Biochemist: The target is the AP complex sigma subunit from Amniota: MIHFILLFSRQGKLRLQKWYITLPDKERKKITREIVQIILSRGHRTSSFVDWKELKLVYKRYASLYFCCAIENQDNELLTLEIVHRYVELLDKYFGNVCELDIIFNFEKAYFILDEFIIGGEIQETSKKIAVKAIEDSDMLQEEL

The starting design is an 83-residue minibinder: MTKAAQIIQAFIEKMKASPIDFSEVVRDLEDFLAAHGGEPSYDEAFAFIFKQYDKYAGDEDARDELADMFQAIRIQQVAEENQ

Folding the sequences together gives this model.
Amino acid sequence: MIHFILLFSRQGKLRLQKWYITLPDKERKKITREIVQIILSRGHRTSSFVDWKELKLVYKRYASLYFCCAIENQDNELLTLEIVHRYVELLDKYFGNVCELDIIFNFEKAYFILDEFIIGGEIQETSKKIAVKAIEDSDMLQEEL
Amino acid sequence: MTKAAQIIQAFIEKMKASPIDFSEVVRDLEDFLAAHGGEPSYDEAFAFIFKQYDKYAGDEDARDELADMFQAIRIQQVAEENQ
């Protein structure tokens, strides 16, 4: 289960957040500040995966924005990273070279597009099948190298 | 003054109080407000801030303030539309 998704700027300003677990607003703000600080402190060549408390963080930078998913330890981090990549691709296709102001202005559309991939903290089965196929095709290519 | 103008003015005061030199972007925002008599529409504010965001492409601190201001204005607009 995905617990939350954060989209934030290079300066650590939150642009989009989705919480699939119920937490008080004070706790959400505390977690957000902590996660943002951890991710922004990391070097450019570090892994897209970070252990945080009882969770795994899956994150990637796209242009001026960071996308972060917090998943449970039994969840597939590679599948999650592929879903993040596909969400960003769909945003970019929809808005045409997406920037952070496009996300801010069209936040309802950005949330709607996210719900095509993830509902109730669960990756949708159709999106999961597409993502698994993309991972398998990538692994086959890597093996030839 | 409009709600958009009130938000822009609050950010101008924040930027003036900052140790970071925001004097150029503050001037641009003050000129914008004056040109609209302190009563820009939401659409006028959004279009102007998009233009400024592109103008300040090499200045991360200015872009951060512009994006925060844009978001505050957008939240206010949506709140009014839901009345």
């Amino acid at each position: 289960m995905i617990h939350f998704i954060l989209l934030f700027s290079r300066q650590g300003k939150l642009r989009l957040q989705k919480w699939y677990i119920t937490l008080p607003d004070k706790e959400r703000k505390k977690i957000t500040r902590e996660i943002v600080q951890i991710i922004l402190s990391r070097g450019h060549r570090t892994s897209s995966f970070v252990d945080w408390k009882e969770l795994k963080l899956v994150y990637k930078r796209y242009a001026s924005l960071y996308f972060c998913c917090a998943i449970e330890n039994q969840d597939n981090e590679l599948l999650t990273l592929e879903i993040v990549h596909r969400y960003v691709e769909l945003l970019d296709k929809y808005f045409g070279n997406v920037c952070e102001l496009d996300i801010i202005f069209n936040f309802e559309k950005a949330y709607f597009i996210l719900d095509e991939f993830i509902i109730g903290g669960e990756i949708q089965e159709t999106s999961k099948k597409i993502a698994v196929k993309a991972i398998e095709d990538s692994d086959m290519l890597q093996e030839e190298l | 003054m409009t709600k958009a103008a009130q938000i822009i003015q609050a950010f101008i005061e924040k930027m003036k109080a900052s140790p970071i030199d925001f004097s150029e972007v503050v001037r641009d925002l003050e000129d914008f407000l004056a040109a609209h008599g302190g009563e820009p529409s939401y659409d006028e504010a959004f279009a102007f801030i998009f233009k400024q965001y592109d103008k300040y492409a090499g200045d991360e601190d200015a872009r951060d303030e512009l994006a925060d201001m844009f978001q505050a204005i957008r939240i206010q607009q949506v709140a009014e539309e839901n009345q």

What does the site look like?

Structural biologist: The target offers a basic patch around R10, K13, R15 and R61, and a helical stretch carrying hydrophobic L101, I104, F105 and F107 alongside acidic E100 and D102. The complexes are modelled and the binding outcomes predicted from them, so neither is measured.

Biochemist: The first round is E60A, in binder helix 4. True or false: it binds about as well as the starting design?

Structural biologist: False; it is predicted to bind far worse. Binder E60 forms a salt bridge with target R10, which alanine hardly reaches, so that charge pair probably matters. The starting sequence remains the working design.

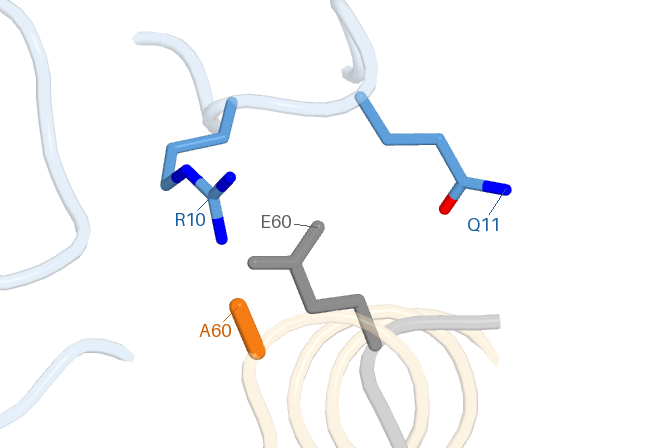
E60A beside target R10 and Q11, with the old side chain gray, the new one orange and target residues blue. Each close-up shows one of several predicted models, with close polar atoms joined by dashes; the text goes by what most predictions agree on, which may be fewer bonds.

Biochemist: Does F46Y with Y53R, both in helix 3, improve, impair or maintain binding?

Structural biologist: It likely impairs it. Both positions still rest against their target partners, F105 and L101 respectively, but arginine loses the tyrosine's hydrogen bond to target E100, and binder R74 leaves target F107. Either mutation could be responsible.

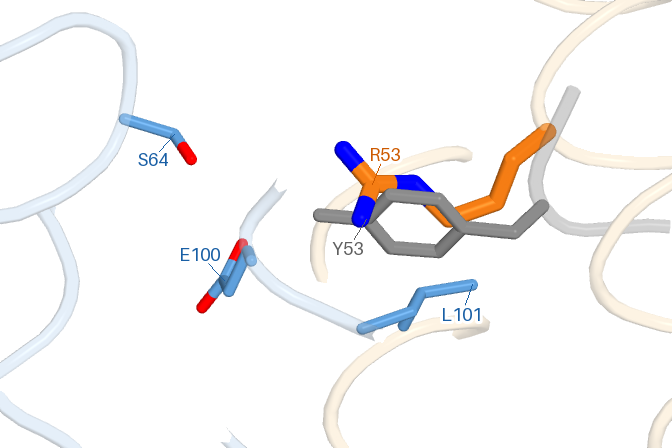
Y53R with target S64, E100 and L101.

Biochemist: Following F50M and Q71N, how does the binder compare with the working design?

Structural biologist: Predicted binding is far worse. Binder F50 lies against target L101, while binder Q71 hydrogen-bonds to target R15 and touches I104. Losing an aromatic ring and shortening an amide might weaken both patches, but the variant cannot be placed reliably.

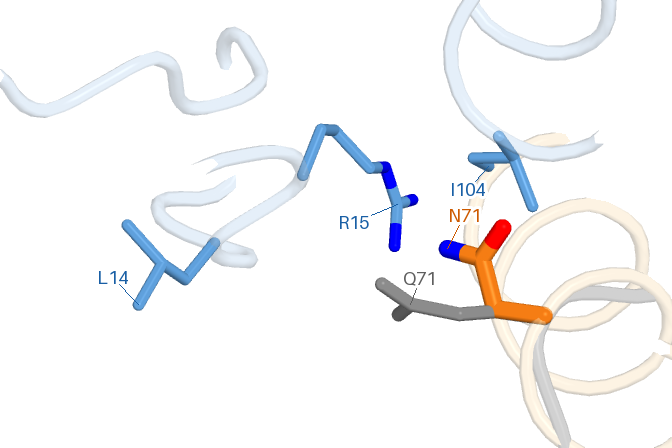
Q71N overlaid on the earlier pose, with target L14, R15 and I104.

Biochemist: Would you expect R74K, in helix 4, to destabilise the complex?

Structural biologist: No, predicted stability stays about the same. Lysine, also long and positive, keeps the packing against target I104, F105 and F107 and the hydrogen bond to the F105 backbone. The working design retains R74.

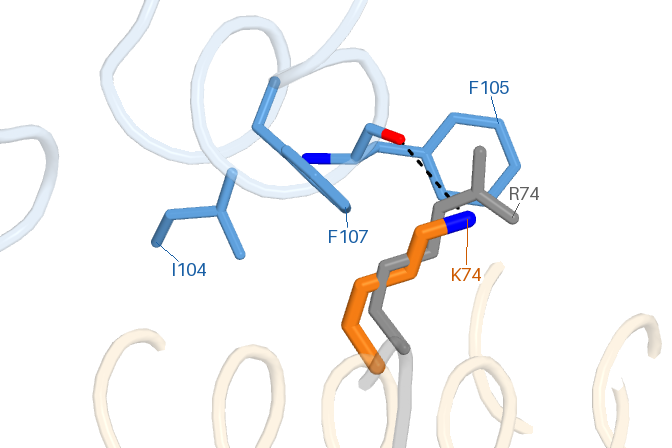
R74K with target I104, F105 and F107.

Biochemist: True or false: R63Q with D64E, in helix 4, leaves binding about equal?

Structural biologist: False; predicted binding is better, and both enter the working design. Neither residue at binder position 63 makes a steady contact. Binder E64 keeps aspartate's salt bridge to target R15 and packing on Q11, and trades contact with K13 for a hydrogen bond to S9. Its longer reach may outweigh nearing target E100's negative charge and binder R74 leaving target F107, though neither mutation is tested alone.

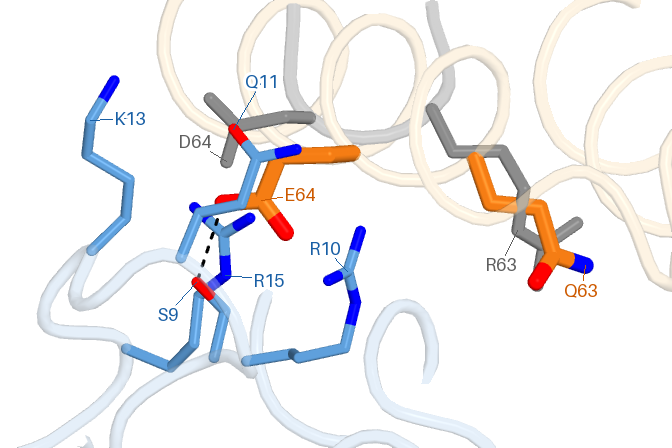
D64E and R63Q with target S9, R10, Q11, K13 and R15.

Biochemist: What is your estimate for A67H, in the same helix?

Structural biologist: It is predicted to impair binding severely. Binder A67 sits against target E100, and the histidine variant has no dependable pose. I infer that a ring needs more room than there is.

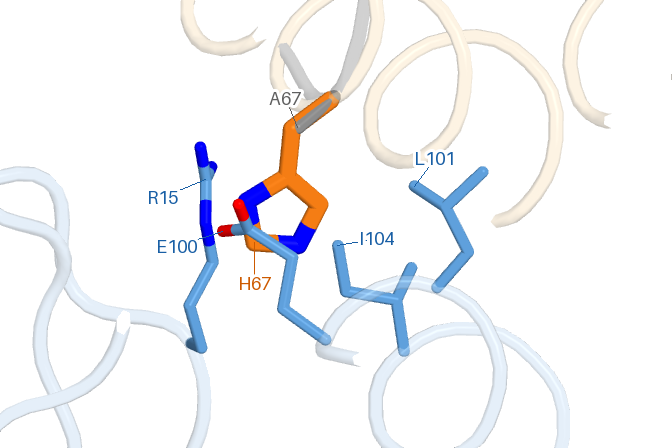
A67H overlaid on the earlier pose, with target R15, E100, L101 and I104.

Biochemist: How does the binder compare after F46L?

Structural biologist: It is predicted to bind worse. Leucine still meets target F105, but binder A67 loses touch with target E100. Phenylalanine's flat ring may suit that aromatic partner better than a smaller, branched side chain.

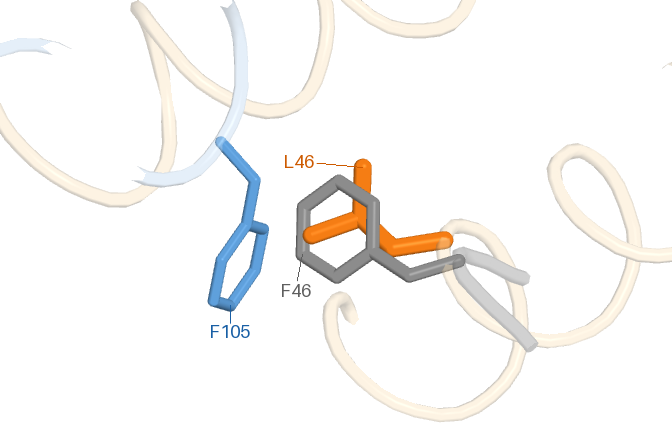
F46L beside target F105.

Biochemist: Would E60N with D68R destabilise the complex?

Structural biologist: Yes, the prediction is strong destabilisation. In the working design, binder E60 forms salt bridges with target R10 and R61, and binder D68 with target K13 and R15. Removing both acids and adding a positive charge plausibly repels this patch, although the variant's placement is uncertain.

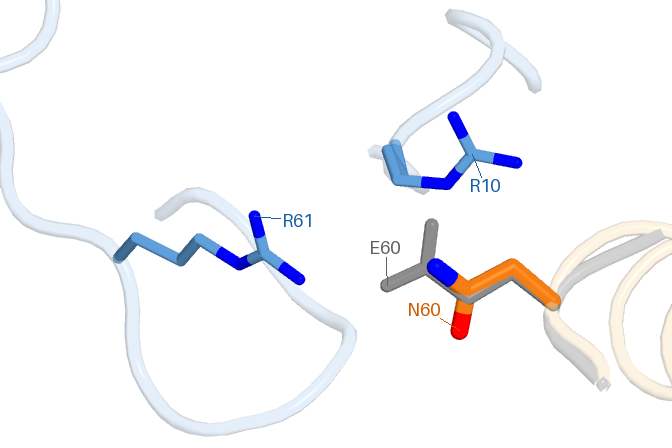
E60N overlaid on the earlier pose, with target R10 and R61.

Biochemist: True or false: a variant with F50Y and Y53M binds about as well as the working design?

Structural biologist: False; computed binding is worse. Binder Y50 hydrogen-bonds to target D102, but packs only against L101, where phenylalanine also covers C99 and D102. Binder M53 keeps target L101 but loses hydrogen bonds to S64 and E100. Neither it nor binder A67 now packs against target E100, and the new bond apparently cannot compensate.

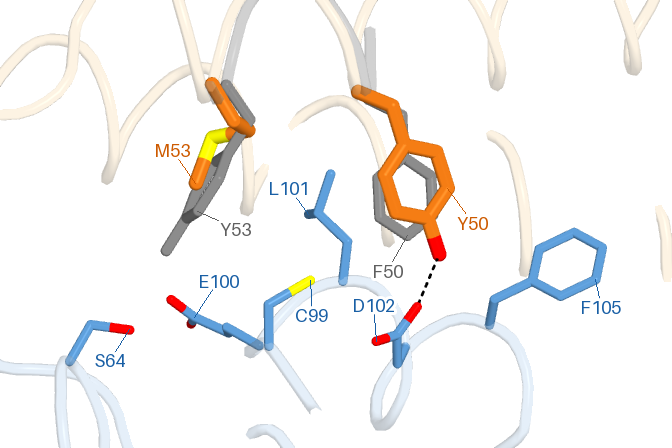
F50Y and Y53M with target S64, C99, E100, L101, D102 and F105.

Biochemist: Should A67S improve, impair or maintain binding?

Structural biologist: It is expected to impair it. Serine gains a hydrogen bond to target R15 but gives up alanine's packing on E100. Even a small hydroxyl may be costly to bury here.

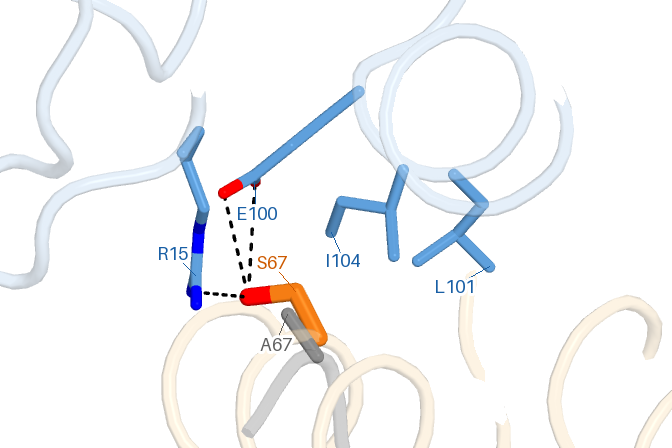
A67S with target R15, E100, L101 and I104.

Biochemist: Following D68N, in helix 4, how does binding compare?

Structural biologist: It is predicted to be better, so N68 joins the working design. Salt bridges to target K13 and R15 give way to a hydrogen bond to R15, and binder Q63 gains one to target R10. The contacts don't fully explain the gain; perhaps a neutral amide eases charge crowding beside binder E64.

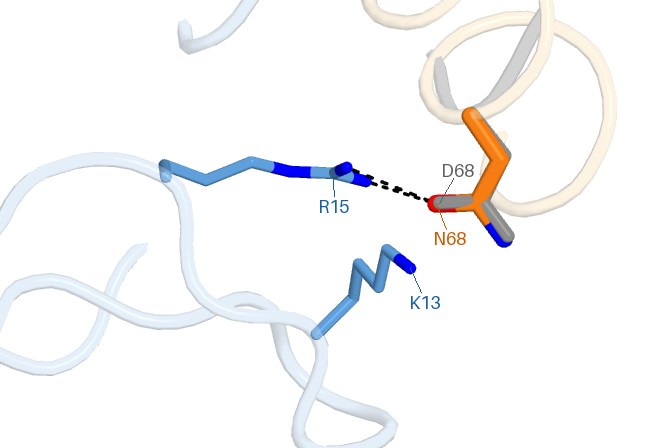
D68N with target K13 and R15.

Biochemist: Would you expect I49V, in helix 3, to destabilise the complex?

Structural biologist: No, modelled stability is about unchanged. Isoleucine only grazes target L101 and valine makes no lasting contact, so little seems at stake. The binder keeps I49.

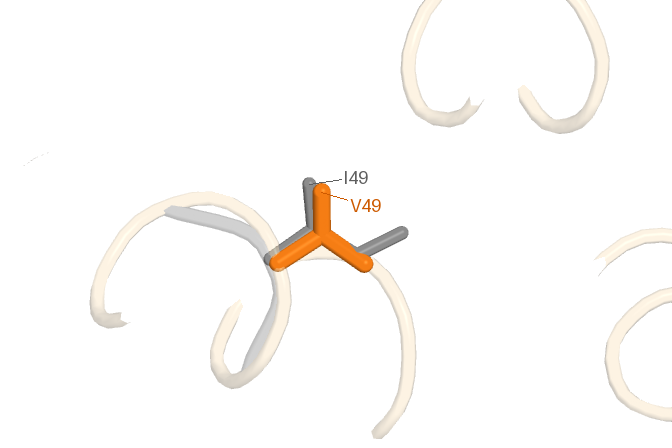
I49V on the binder, with no target residue near enough to draw.

Biochemist: True or false: N68S binds about as well as the working design?

Structural biologist: False; predicted binding is far worse. Serine still hydrogen-bonds to target R15, and binder E64 gains contact with target K13. However, binder Y53 and R74 lose packing on target E100 and I104, respectively. The shorter side chain may shift the interface, though these changes hardly explain so large a drop.

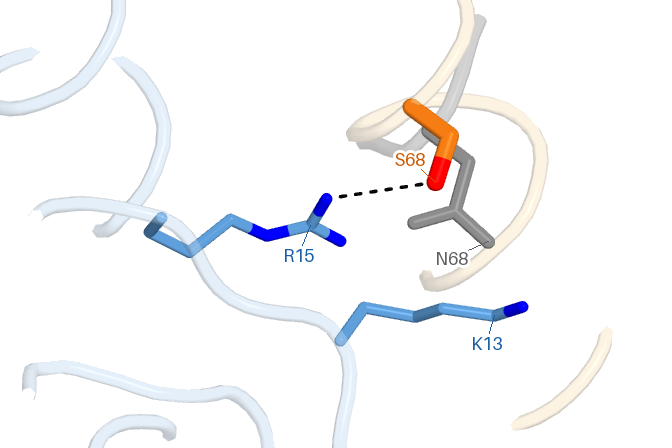
N68S with target K13 and R15.

Biochemist: What is your estimate for the round with E64I?

Structural biologist: It likely impairs binding greatly, and no trustworthy pose emerges. Isoleucine cannot replace glutamate's hydrogen bond to target S9 or salt bridge to R15, so it probably suits this polar spot poorly.

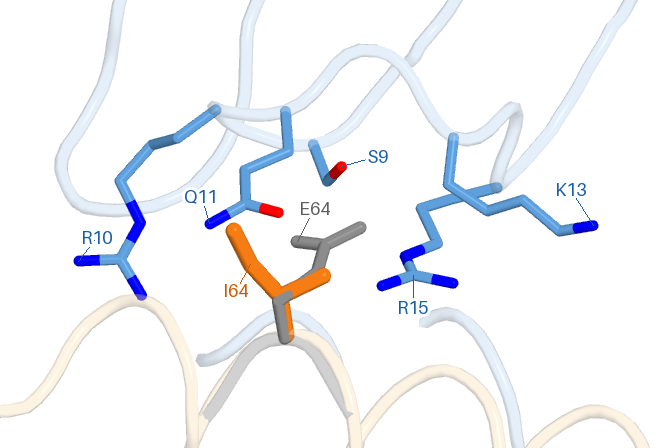
E64I overlaid on the earlier pose, with target S9, R10, Q11, K13 and R15.

Biochemist: How does the binder compare after A67M and V78F, both in helix 4?

Structural biologist: It is predicted to bind far worse. Binder A67 and V78 rest on target E100 and F107, respectively, and enlarging both leaves no reliable placement. Crowding at position 67 would fit the histidine result, but V78F may contribute.

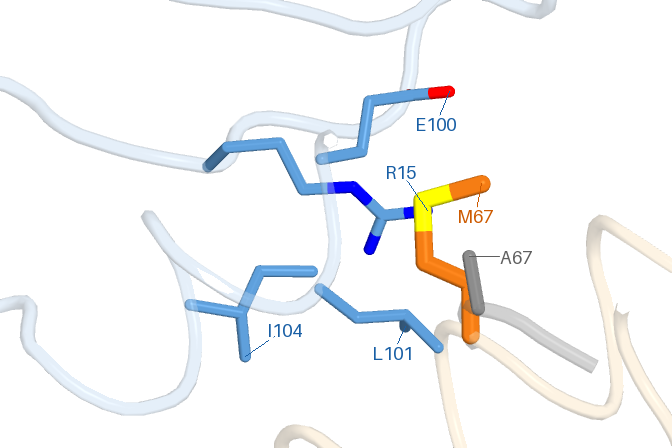
A67M with target R15, E100, L101 and I104.

Biochemist: Would D61V with A67R destabilise the complex?

Structural biologist: Yes, heavily, according to the prediction. Valine cannot make binder D61's side-chain hydrogen bond to target Q11. Arginine could in principle pair with target E100, but is probably too bulky for alanine's place. The pose is unresolved, and the two effects cannot be separated.

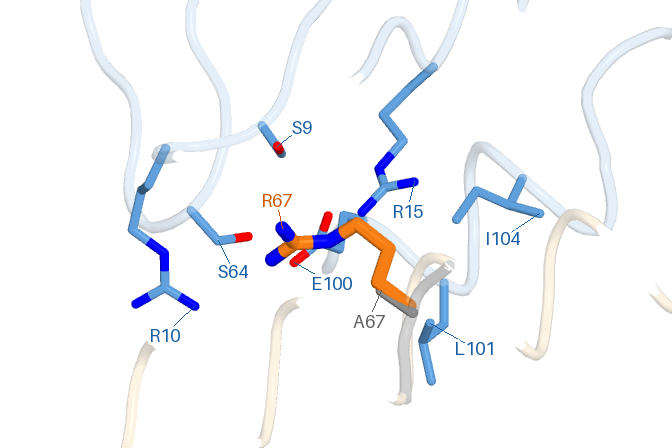
A67R overlaid on the earlier pose, with target residues including R15, E100, L101 and I104.

Biochemist: Which design comes out best overall?

Structural biologist: The one carrying R63Q, D64E and D68N, which has a confidently modelled interface and far better predicted binding than the start: MTKAAQIIQAFIEKMKASPIDFSEVVRDLEDFLAAHGGEPSYDEAFAFIFKQYDKYAGDEDAQEELANMFQAIRIQQVAEENQ

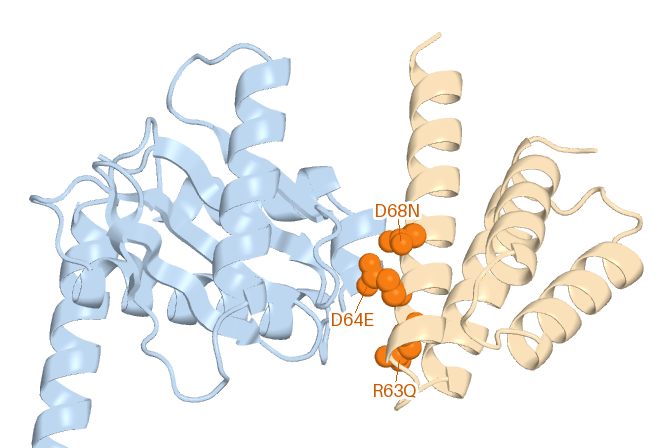
The final complex, with the target pale blue, the binder pale orange and side chains that differ from the start as orange spheres.

Biochemist: What does this target want from a binder?

Structural biologist: The predictions favor a polar network facing the target's basic patch: binder E60 and Q63 at target R10, binder D61 at target Q11, and binder E64, N68 and Q71 around target R15. Positions 60 and 64 do best with glutamate, while 68 prefers asparagine to aspartate or serine.

Across the target's hydrophobic stretch, the favored design lays aromatic F46, F50, Y53 and F70, plus V78, with Y53 also hydrogen-bonding to target E100. Binder position 74 accepts arginine or lysine, and 67 does best as alanine. The predictions argue against bulk or a hydroxyl at 67, nonpolar residues at 60 or 64, and giving up the aromatic rings of helix 3.